# A nanobody against a bacterial anti-sigma factor antagonist

The starting design was a nanobody that lay across helices and neighboring loops of its target, a bacterial anti-sigma factor antagonist. All structures and binding effects described here were computed, not measured.

Target sequence: MNIETKSEGSIHIFIVSGDVDLKSSPQLRQKLQEALKSKPSGLLIDLKACPYIDSSGIATLVEALQTLRSTNGKMAIASPSQRVKDIFEIAHLDGIFPMFPSYETAIASLK

Starting nanobody: QVQLQESGGGLVQAGGSLRLSCAASGQLSADTIPGWFRQAPGKEREFVALIFFGEPLTYYADSVQGRFTISRDNAETTVYLQMNSLKPEDTAVYYCAAIPFDFGEERRPSPYWGQGTQVTVSS

Here is the predicted structure of the unmutated complex.
Amino acid sequence: MNIETKSEGSIHIFIVSGDVDLKSSPQLRQKLQEALKSKPSGLLIDLKACPYIDSSGIATLVEALQTLRSTNGKMAIASPSQRVKDIFEIAHLDGIFPMFPSYETAIASLK
Amino acid sequence: QVQLQESGGGLVQAGGSLRLSCAASGQLSADTIPGWFRQAPGKEREFVALIFFGEPLTYYADSVQGRFTISRDNAETTVYLQMNSLKPEDTAVYYCAAIPFDFGEERRPSPYWGQGTQVTVSS
């Protein structure tokens, strides 16, 4: 798994390539926690190149969301595959994590 | 493969407490996430709480945050929902769920659902 990070103003962007699972989620967690220290207004998680996420990956995103909400920030998920969308829907997390078909629509939701 | 059975529902006065239990017939592995959902008459089933393996990361619906606590025993066979400061709007059938997150090569795994237990909160 590889994570590219960048910023647009107070929005922090994480471009995830490869699976998010028990082996890789600690790397994602570390980067998310570093970004959350600055109390960003938004986190964008780009999953276009992420074919799979397991329960450890979901827990990592839930933890980040809880921290972000405590500082009135927003989270957006960009370009999840149908398989990843199904995973979120089965967990009933689709109403908690706003998901968008593209990076552009996701970033717009955070502004 | 997993069968779930809820217990502990009943009638309680507003402001009261109930503790729901969910017994699993199989092992709840790290690739499943236990949770509680509820369905009030004429409404869709809604999320109440989840508990993740490892660190006790829990997640709650806004409507129950601070009043409900999800937990499980160390034998991973029973999941609990402690419901305090109950309100009439908490009246619903409460369902235990086990949500599989290890999809492997499966297209769409389905959650395991219990049969439900009725909780009625009178004003």

Residues are numbered sequentially along each chain, without an antibody numbering scheme.

Of the nanobody's binding loops, CDR2 laid Phe52, Leu57 and Tyr59 along the target helix bearing Ile58, Ala59, Val62 and Gln66. CDR3 placed Phe101 against target Ser55, Ile58, Ile87 and Ala91, while Ile99, Pro109 and Pro111 gathered around target Ile90. CDR1 met target Ser55, and framework residues Phe37 and Phe47 rested on target His92 and Ile96.

Each trial made swaps in the nanobody and was compared with the best design up to that point, called the template.

## Trial 1: Glu105Tyr and Arg108Ser

With Glu105Tyr and Arg108Ser, the design ranked about level with the template, which was retained. In CDR3, Glu105 had only grazed target Arg83, whereas tyrosine lay against both Arg83 and Tyr52. Serine gave up Arg108's salt bridge to target Glu89 and its contact with Asp86. Nanobody Phe103 also left target Tyr52, and nanobody Asp102 approached the similarly charged target Asp54. Gains and losses may have canceled.

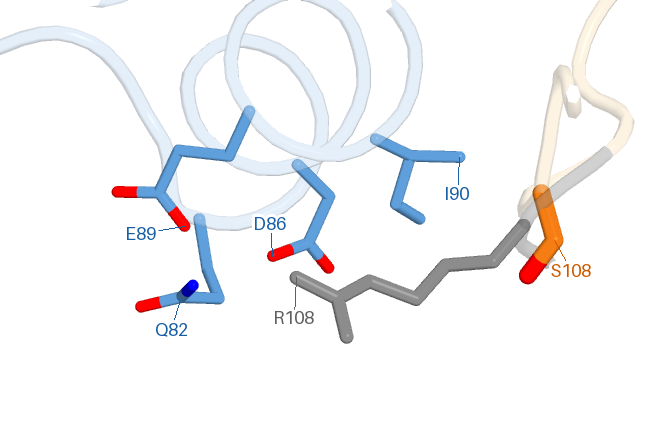
Arg108Ser near target Asp86, Glu89 and Ile90, with the old side chain gray, the new one orange and target residues blue. Dashes in these pictures mark polar contacts in a single prediction; the discussion ignores those that don't recur across predictions.

## Trial 2: Phe52Val and Gly104Glu

Phe52Val with Gly104Glu ranked worse. Phe52 had covered target Ile58, Ala59 and Val62, while Gly104 had only skimmed target Arg83. The variant could not be placed reliably, so its contacts were unknown. Valine may have been too short to cover that nonpolar patch, or losing glycine may have constrained CDR3.

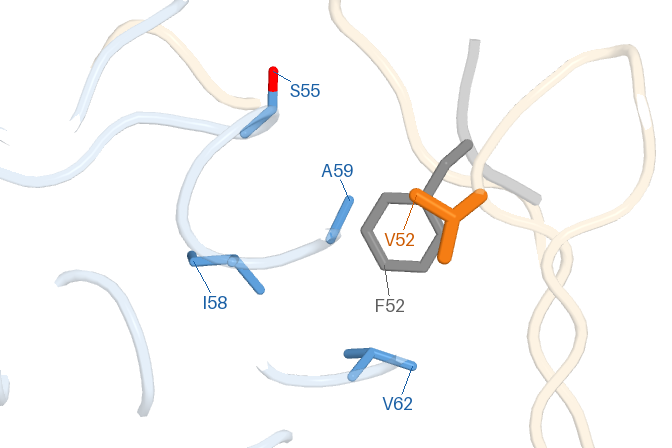
Phe52Val beside target Ile58, Ala59 and Val62.

## Trial 3: Tyr59Thr and Phe101Trp

The predicted effect of Tyr59Thr and Phe101Trp was negative. Tyr59 had rested on target Val62, Gln66 and Ile96 and hydrogen-bonded to Arg69, and Phe101 had sat between target Ile58 and Ile87. No dependable binding position emerged. Threonine offers less nonpolar surface and tryptophan needs more room, so either could have been responsible.

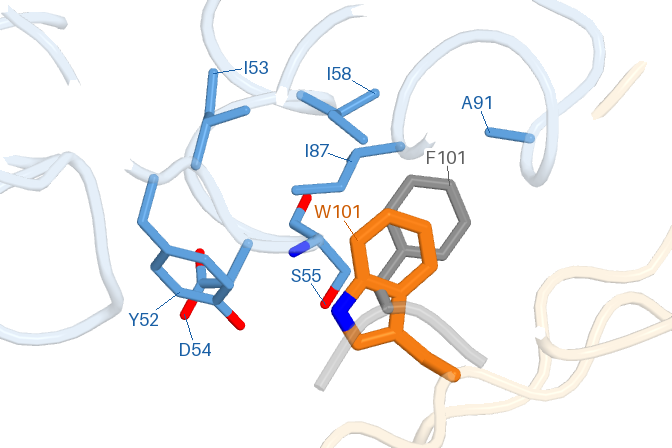
Phe101Trp among target Tyr52, Ser55, Ile58, Ile87 and Ala91.

## Trial 4: Ser110Tyr and Pro111Ile

Ser110Tyr and Pro111Ile were predicted to strengthen binding, and both entered the template. Ser110 had lacked a stable partner, and tyrosine only brushed target Ile90. Pro111 had rested on Ile90, whereas isoleucine met target His92.

Larger changes appeared elsewhere. Nanobody Arg107 gained a salt bridge to target Asp19 and lay against Tyr52, and nanobody Tyr59 reached target Leu65. Meanwhile Arg108 released target Asp86 and Glu89, and Ile99 left target Ile90. Removing proline's backbone constraint may have let CDR3 resettle, although neither swap was tested alone.

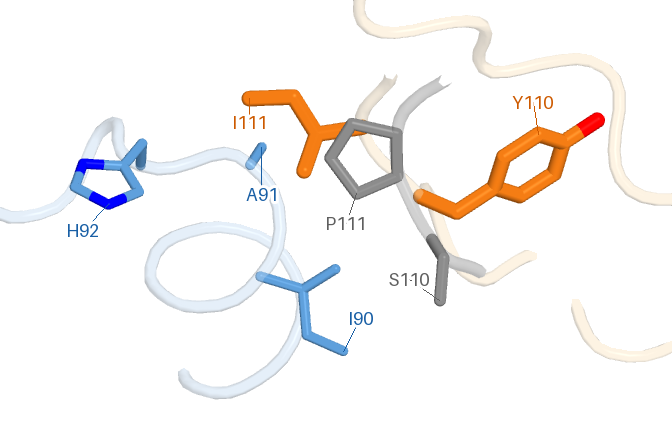
Pro111Ile and Ser110Tyr near target Ile90, Ala91 and His92.

## Trial 5: Asp31Leu and Tyr59Ile

Asp31Leu together with Tyr59Ile ranked better and became the template. In CDR1, a marginal contact with target Ser55 became a backbone hydrogen bond. In CDR2, isoleucine kept tyrosine's contacts with target Val62 and Ile96 but gave up Leu65, Gln66 and the hydrogen bond to Arg69. Nanobody Asp62 also lost a salt bridge to target Arg69, and nanobody Trp113 left target His92.

Exposed polar contacts compete with water and can be worth little. Keeping the nonpolar contacts while removing a charge from the interface edge may have mattered more.

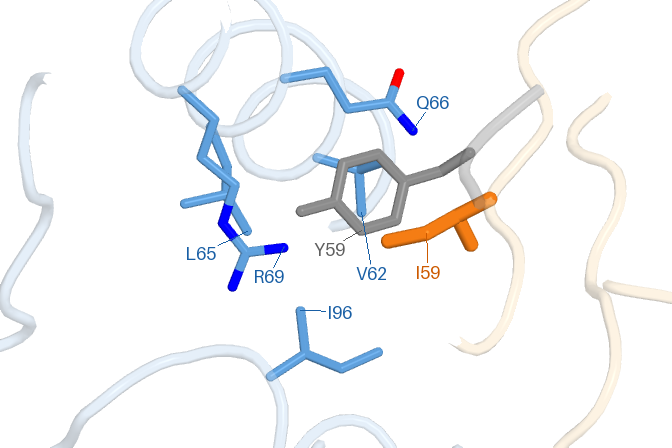
Tyr59Ile with target Val62, Leu65, Gln66, Arg69 and Ile96.

## Trial 6: Phe52Ser and Arg107Asn

After Phe52Ser and Arg107Asn, the design ranked far worse. In the template, Arg107 formed salt bridges with target Asp19 and Asp21 and lay on Tyr52, despite the positive Arg83 nearby. Asparagine has neither that charge nor that reach, and serine could hardly replace Phe52's ring over target Ile58, Ala59 and Val62. These explanations remained inferences, because the variant's placement was uncertain.

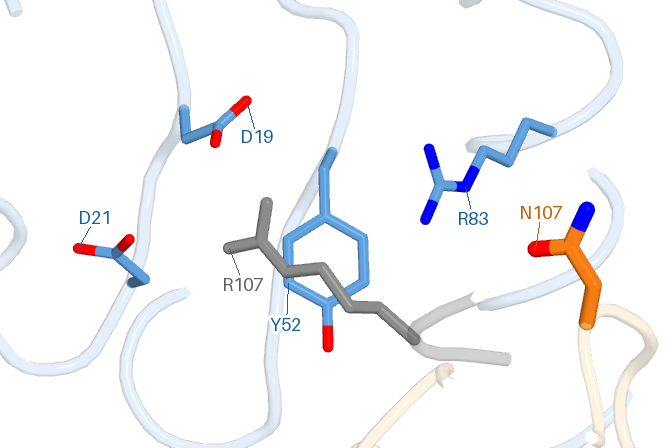
Arg107Asn, overlaid on the template's pose, near target Asp19, Asp21, Tyr52 and Arg83.

## Trial 7: Leu57Phe and Ile99Tyr

Leu57Phe and Ile99Tyr had a strongly negative predicted effect. Leu57 had fitted against target Ala59, Val62 and Glu63, while phenylalanine met Val62 and Gln66. Ile99 had touched target Ala91, and tyrosine extended this to Ile58, Ile87 and Ile90, with a hydrogen bond to the Ile87 backbone. Nanobody Phe101 also reached target Leu22. The added contacts did not explain the decline, though the bulkier rings may have strained the fit.

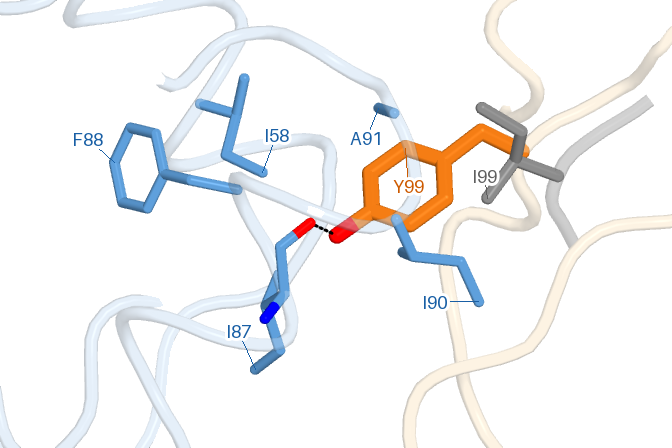
Ile99Tyr among target Ile58, Ile87, Ile90 and Ala91.

## Trial 8: Leu57Tyr and Pro109Thr

Pairing Leu57Tyr with Pro109Thr was predicted to weaken binding greatly. Tyrosine hydrogen-bonded to target Glu63 but abandoned leucine's contacts with Ala59 and Val62. Pro109 had spanned target Ile87 and Ile90, whereas threonine held only Ile90. Both swaps brought in a hydroxyl and surrendered nonpolar contact, which the new hydrogen bond apparently could not repay.

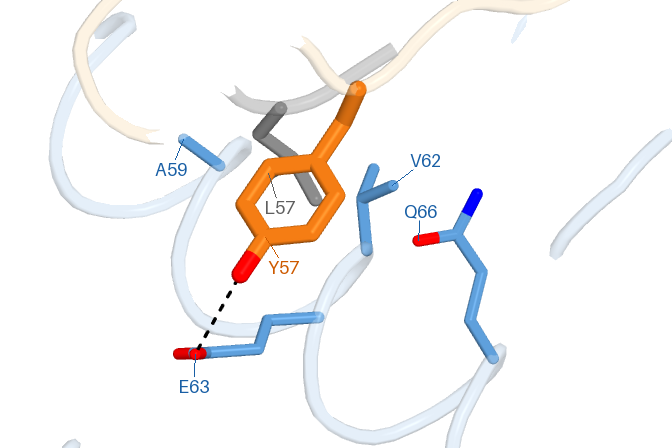
Leu57Tyr beside target Ala59, Val62, Glu63 and Gln66.

## Trial 9: Leu31Pro and Arg107His

Leu31Pro plus Arg107His ranked below the template. Proline preserved the backbone hydrogen bond to target Ser55. Histidine, shorter than arginine and mostly uncharged, lost the hold on target Asp19, Asp21 and Tyr52. Nanobody Glu106 also lost its backbone hydrogen bond to target Arg83, although Phe37 gained contact with target Ala91. The missing salt bridges were the likelier cause.

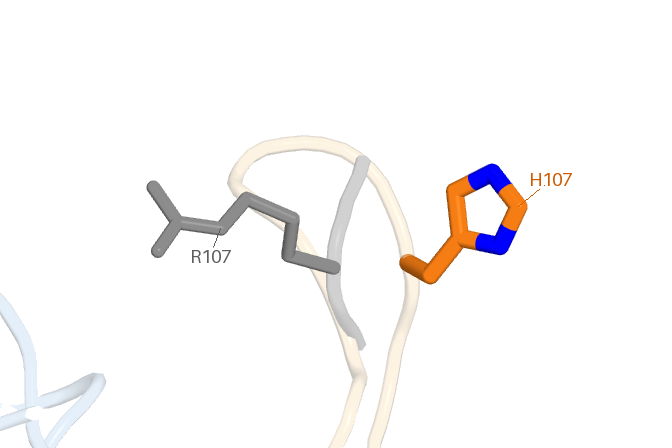
Arg107His, with the template overlaid on the variant's pose and no target residue near enough to draw.

## Trial 10: Phe52Lys and Arg107His

For Phe52Lys with Arg107His, the predicted effect was large and negative. No reliable complex was obtained. Lysine brought a charge to the position facing nonpolar target Ile58, Ala59 and Val62, and histidine again replaced the arginine that bridged target Asp19 and Asp21. Since Arg107His had accompanied a smaller decline in trial 9, losing Phe52 probably added to the cost.

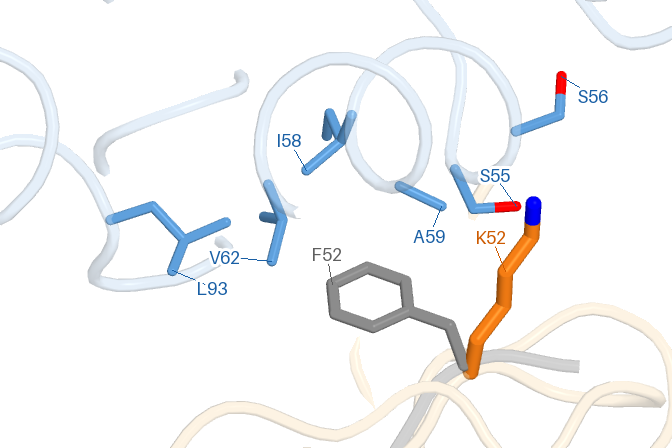
Phe52Lys, overlaid on the template's pose, near target Ile58, Ala59, Val62 and Leu93.

## Trial 11: Ile59Leu and Phe101Met

The design carrying Ile59Leu and Phe101Met ranked far worse. Leucine kept isoleucine's contacts with target Val62 and Ile96. Phe101 had lain against target Asp54, Ser55, Ile58 and Ile87, but methionine moved to Ser56, forming a hydrogen bond between backbones. Nanobody Phe103 picked up target Asp54, while Phe52 left target Ile58 and Glu106 lost its bond to target Arg83. The phenyl ring may have been holding the surrounding interface in register.

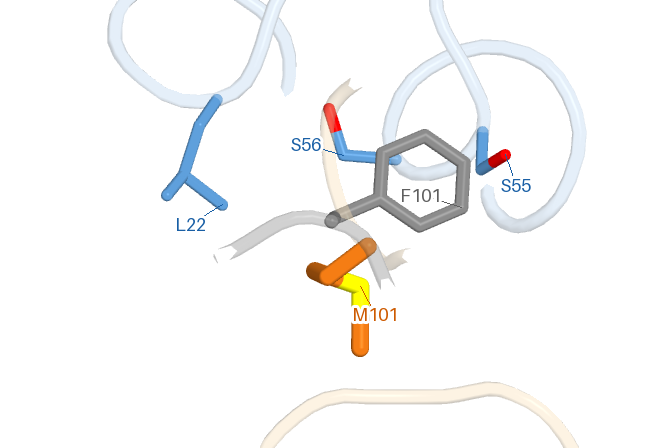
Phe101Met near target Leu22, Ser55 and Ser56, with the template overlaid on the variant's pose.

## Trial 12: Ile99Tyr and Phe101Tyr

Ile99Tyr and Phe101Tyr were predicted to weaken binding sharply. Tyr99 added target Ile90 to isoleucine's contact with Ala91. Tyr101 left target Ile58 and Ile87 for Ser55 and Ser56, bonding backbone to backbone with Ser55, and the link from Glu106 to target Arg83 disappeared. The site seemed to have no place for an added hydroxyl, though crowding by Tyr99 could also have displaced the ring.

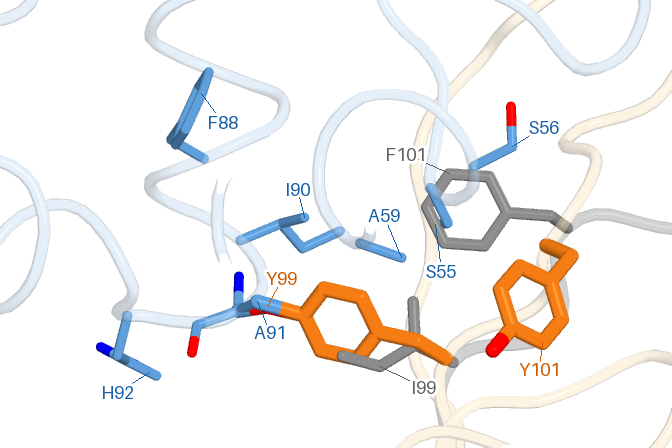
Phe101Tyr and Ile99Tyr near target Ser55, Ser56, Ile90 and Ala91, with the template overlaid on the variant's pose.

## Trial 13: Phe101Leu and Ile111Val

Phe101Leu with Ile111Val had a negative predicted effect. Valine sat more firmly on target Ile90 than isoleucine had. Leu101, however, exchanged target Ile58 and Ile87 for Leu22 and Ser56, with backbone hydrogen bonds to Ser55 and Ser56. Nanobody Asp102 met target Asp54, while Phe52 lost target Ile58 and Glu106 lost target Arg83. Nonpolar character alone seemed insufficient at position 101.

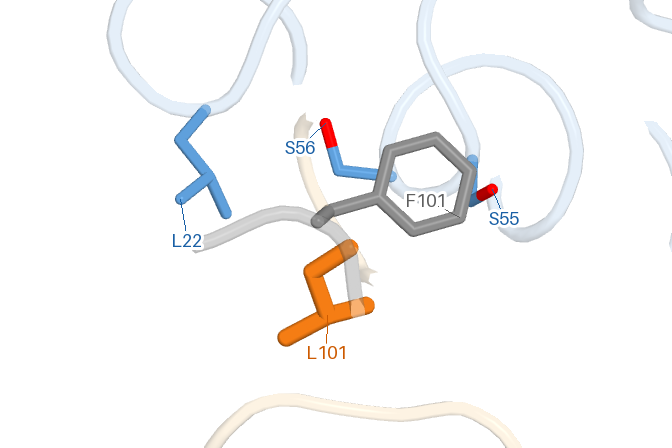
Phe101Leu near target Leu22, Ser55 and Ser56, with the template overlaid on the variant's pose.

## Trial 14: Arg108His and Pro109Gly

Arg108His and Pro109Gly together ranked far below the template. The variant's position on the target was unresolved. Arg108 no longer had a persistent partner, so suspicion fell on Pro109, which had covered target Ile87 and Ile90. Glycine removes that nonpolar surface and also loosens the backbone.

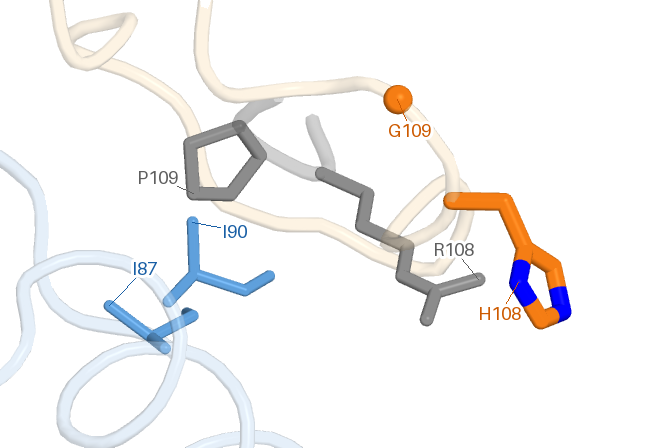
Pro109Gly and Arg108His, overlaid on the template's pose, near target Ile87 and Ile90.

## Trial 15: Ala30Asn and Phe101Leu

With Ala30Asn and Phe101Leu, binding was predicted to weaken considerably. Asparagine lost alanine's slight contact with target Ser55. Leu101 again left target Ile58 and Ile87 and bonded to the backbone of Ser55 and Ser56, while Glu106 released target Arg83. The same shift beside a different companion swap pointed to the loss of Phe101 as its cause.

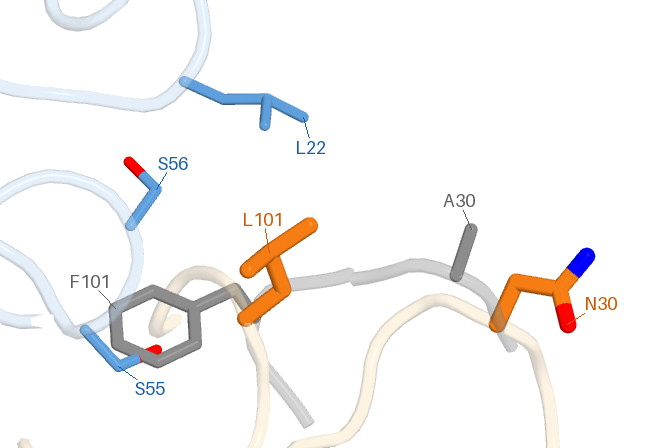
Phe101Leu and Ala30Asn near target Leu22, Ser55 and Ser56, with the template overlaid on the variant's pose.

## Trial 16: Ile99Met and Pro109Tyr

Ile99Met combined with Pro109Tyr ranked far worse. Methionine kept isoleucine's contact with target Ala91. Tyrosine kept proline's contacts with target Ile87 and Ile90 and added a hydrogen bond to the Ile53 backbone, while nanobody Phe103 gained target Asp54. These contacts did not account for the result, although a large ring or a more flexible chain might have disturbed CDR3.

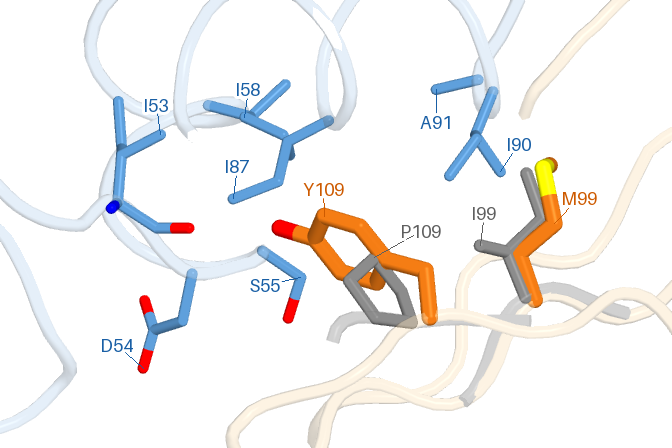
Pro109Tyr and Ile99Met among target Ile53, Ile87, Ile90 and Ala91.

## Trial 17: Phe103Gly and Pro109Val

The predicted effect of Phe103Gly and Pro109Val was positive, and both were carried into the template. Neither phenylalanine nor glycine at position 103 engaged the target consistently, and valine covered target Ile87 and Ile90 as proline had. The contacts therefore left the gain unexplained. Shedding an idle ring may have eased the loop, while valine supplied compact nonpolar bulk, unlike the threonine, glycine and tyrosine tried there.

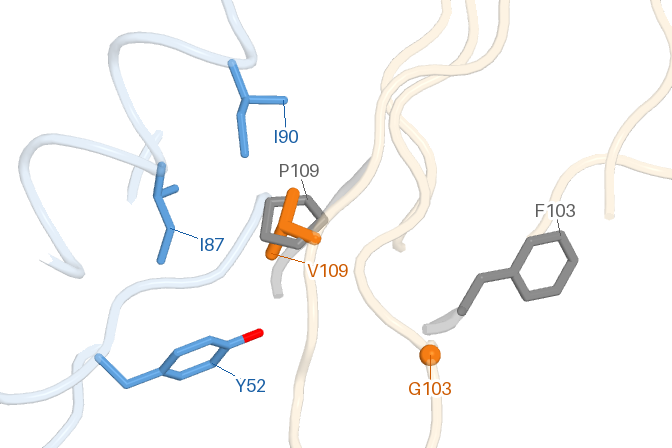
Pro109Val and Phe103Gly near target Tyr52, Ile87 and Ile90.

## Trial 18: Ala30Asp and Ile59Tyr

Ala30Asp with Ile59Tyr ranked worse, so the template stood. Aspartate, like alanine, only grazed target Ser55. Tyrosine kept target Val62 and Ile96 and recovered Gln66 and the hydrogen bond to Arg69, while nanobody Ile99 lost contact with target Ile90. The result mirrored trial 5, but again tyrosine was paired with an aspartate in CDR1, so their effects could not be separated.

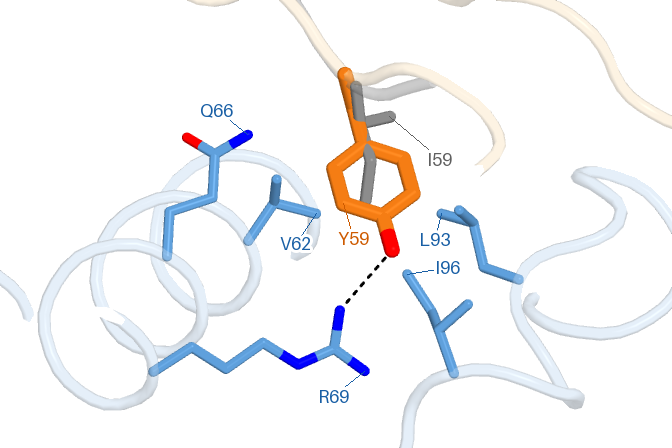
Ile59Tyr with target Val62, Gln66, Arg69 and Ile96.

## The resulting design

The best design came from trial 17 and carried Asp31Leu, Tyr59Ile, Phe103Gly, Pro109Val, Ser110Tyr and Pro111Ile. It ranked far better than the start, and its interface was predicted with confidence.

Final nanobody: QVQLQESGGGLVQAGGSLRLSCAASGQLSALTIPGWFRQAPGKEREFVALIFFGEPLTIYADSVQGRFTISRDNAETTVYLQMNSLKPEDTAVYYCAAIPFDGGEERRVYIYWGQGTQVTVSS

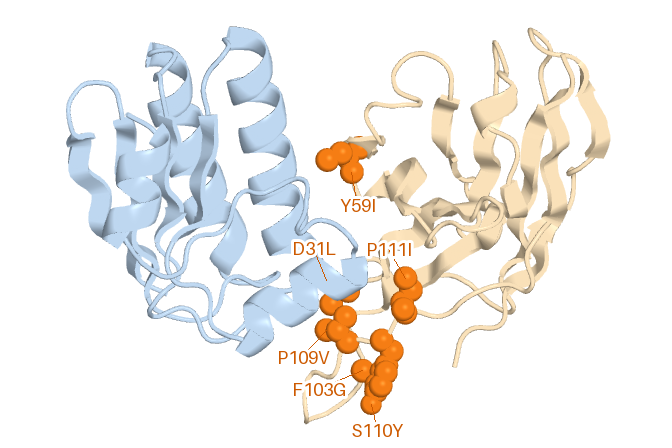
The final complex, with the target pale blue, the nanobody pale orange and side chains that differ from the start as orange spheres.

## What this target wants from a binder

The predictions favored close nonpolar coverage of the target's helices. Nanobody Phe52 covered target Ile58, Ala59 and Val62, and Phe101 spanned target Ile58 and Ile87. Every design that replaced either ring ranked worse, although each also carried another swap.

Around those rings, the predictions favored aliphatic side chains: Leu57 on target Ala59 and Val62, Ile59 on Val62 and Ile96, Ile99 on Ile90 and Ala91, and Val109 on Ile87 and Ile90. At the edges, Leu31 met target Leu22 and Ser55, and Ile111 rested on Ile90. The favored charge was a long, positive side chain at nanobody position 107, reaching target Asp19 and Asp21, with the backbone of positions 106 and 107 bonded to target Arg83.

The predictions argued against small or charged residues at nanobody position 52, aromatic rings at 57, 99 and 109, a polar side chain or glycine at 109, and shorter neutral residues at 107. New hydrogen bonds did not rescue designs that gave up nonpolar contact with the target's helices.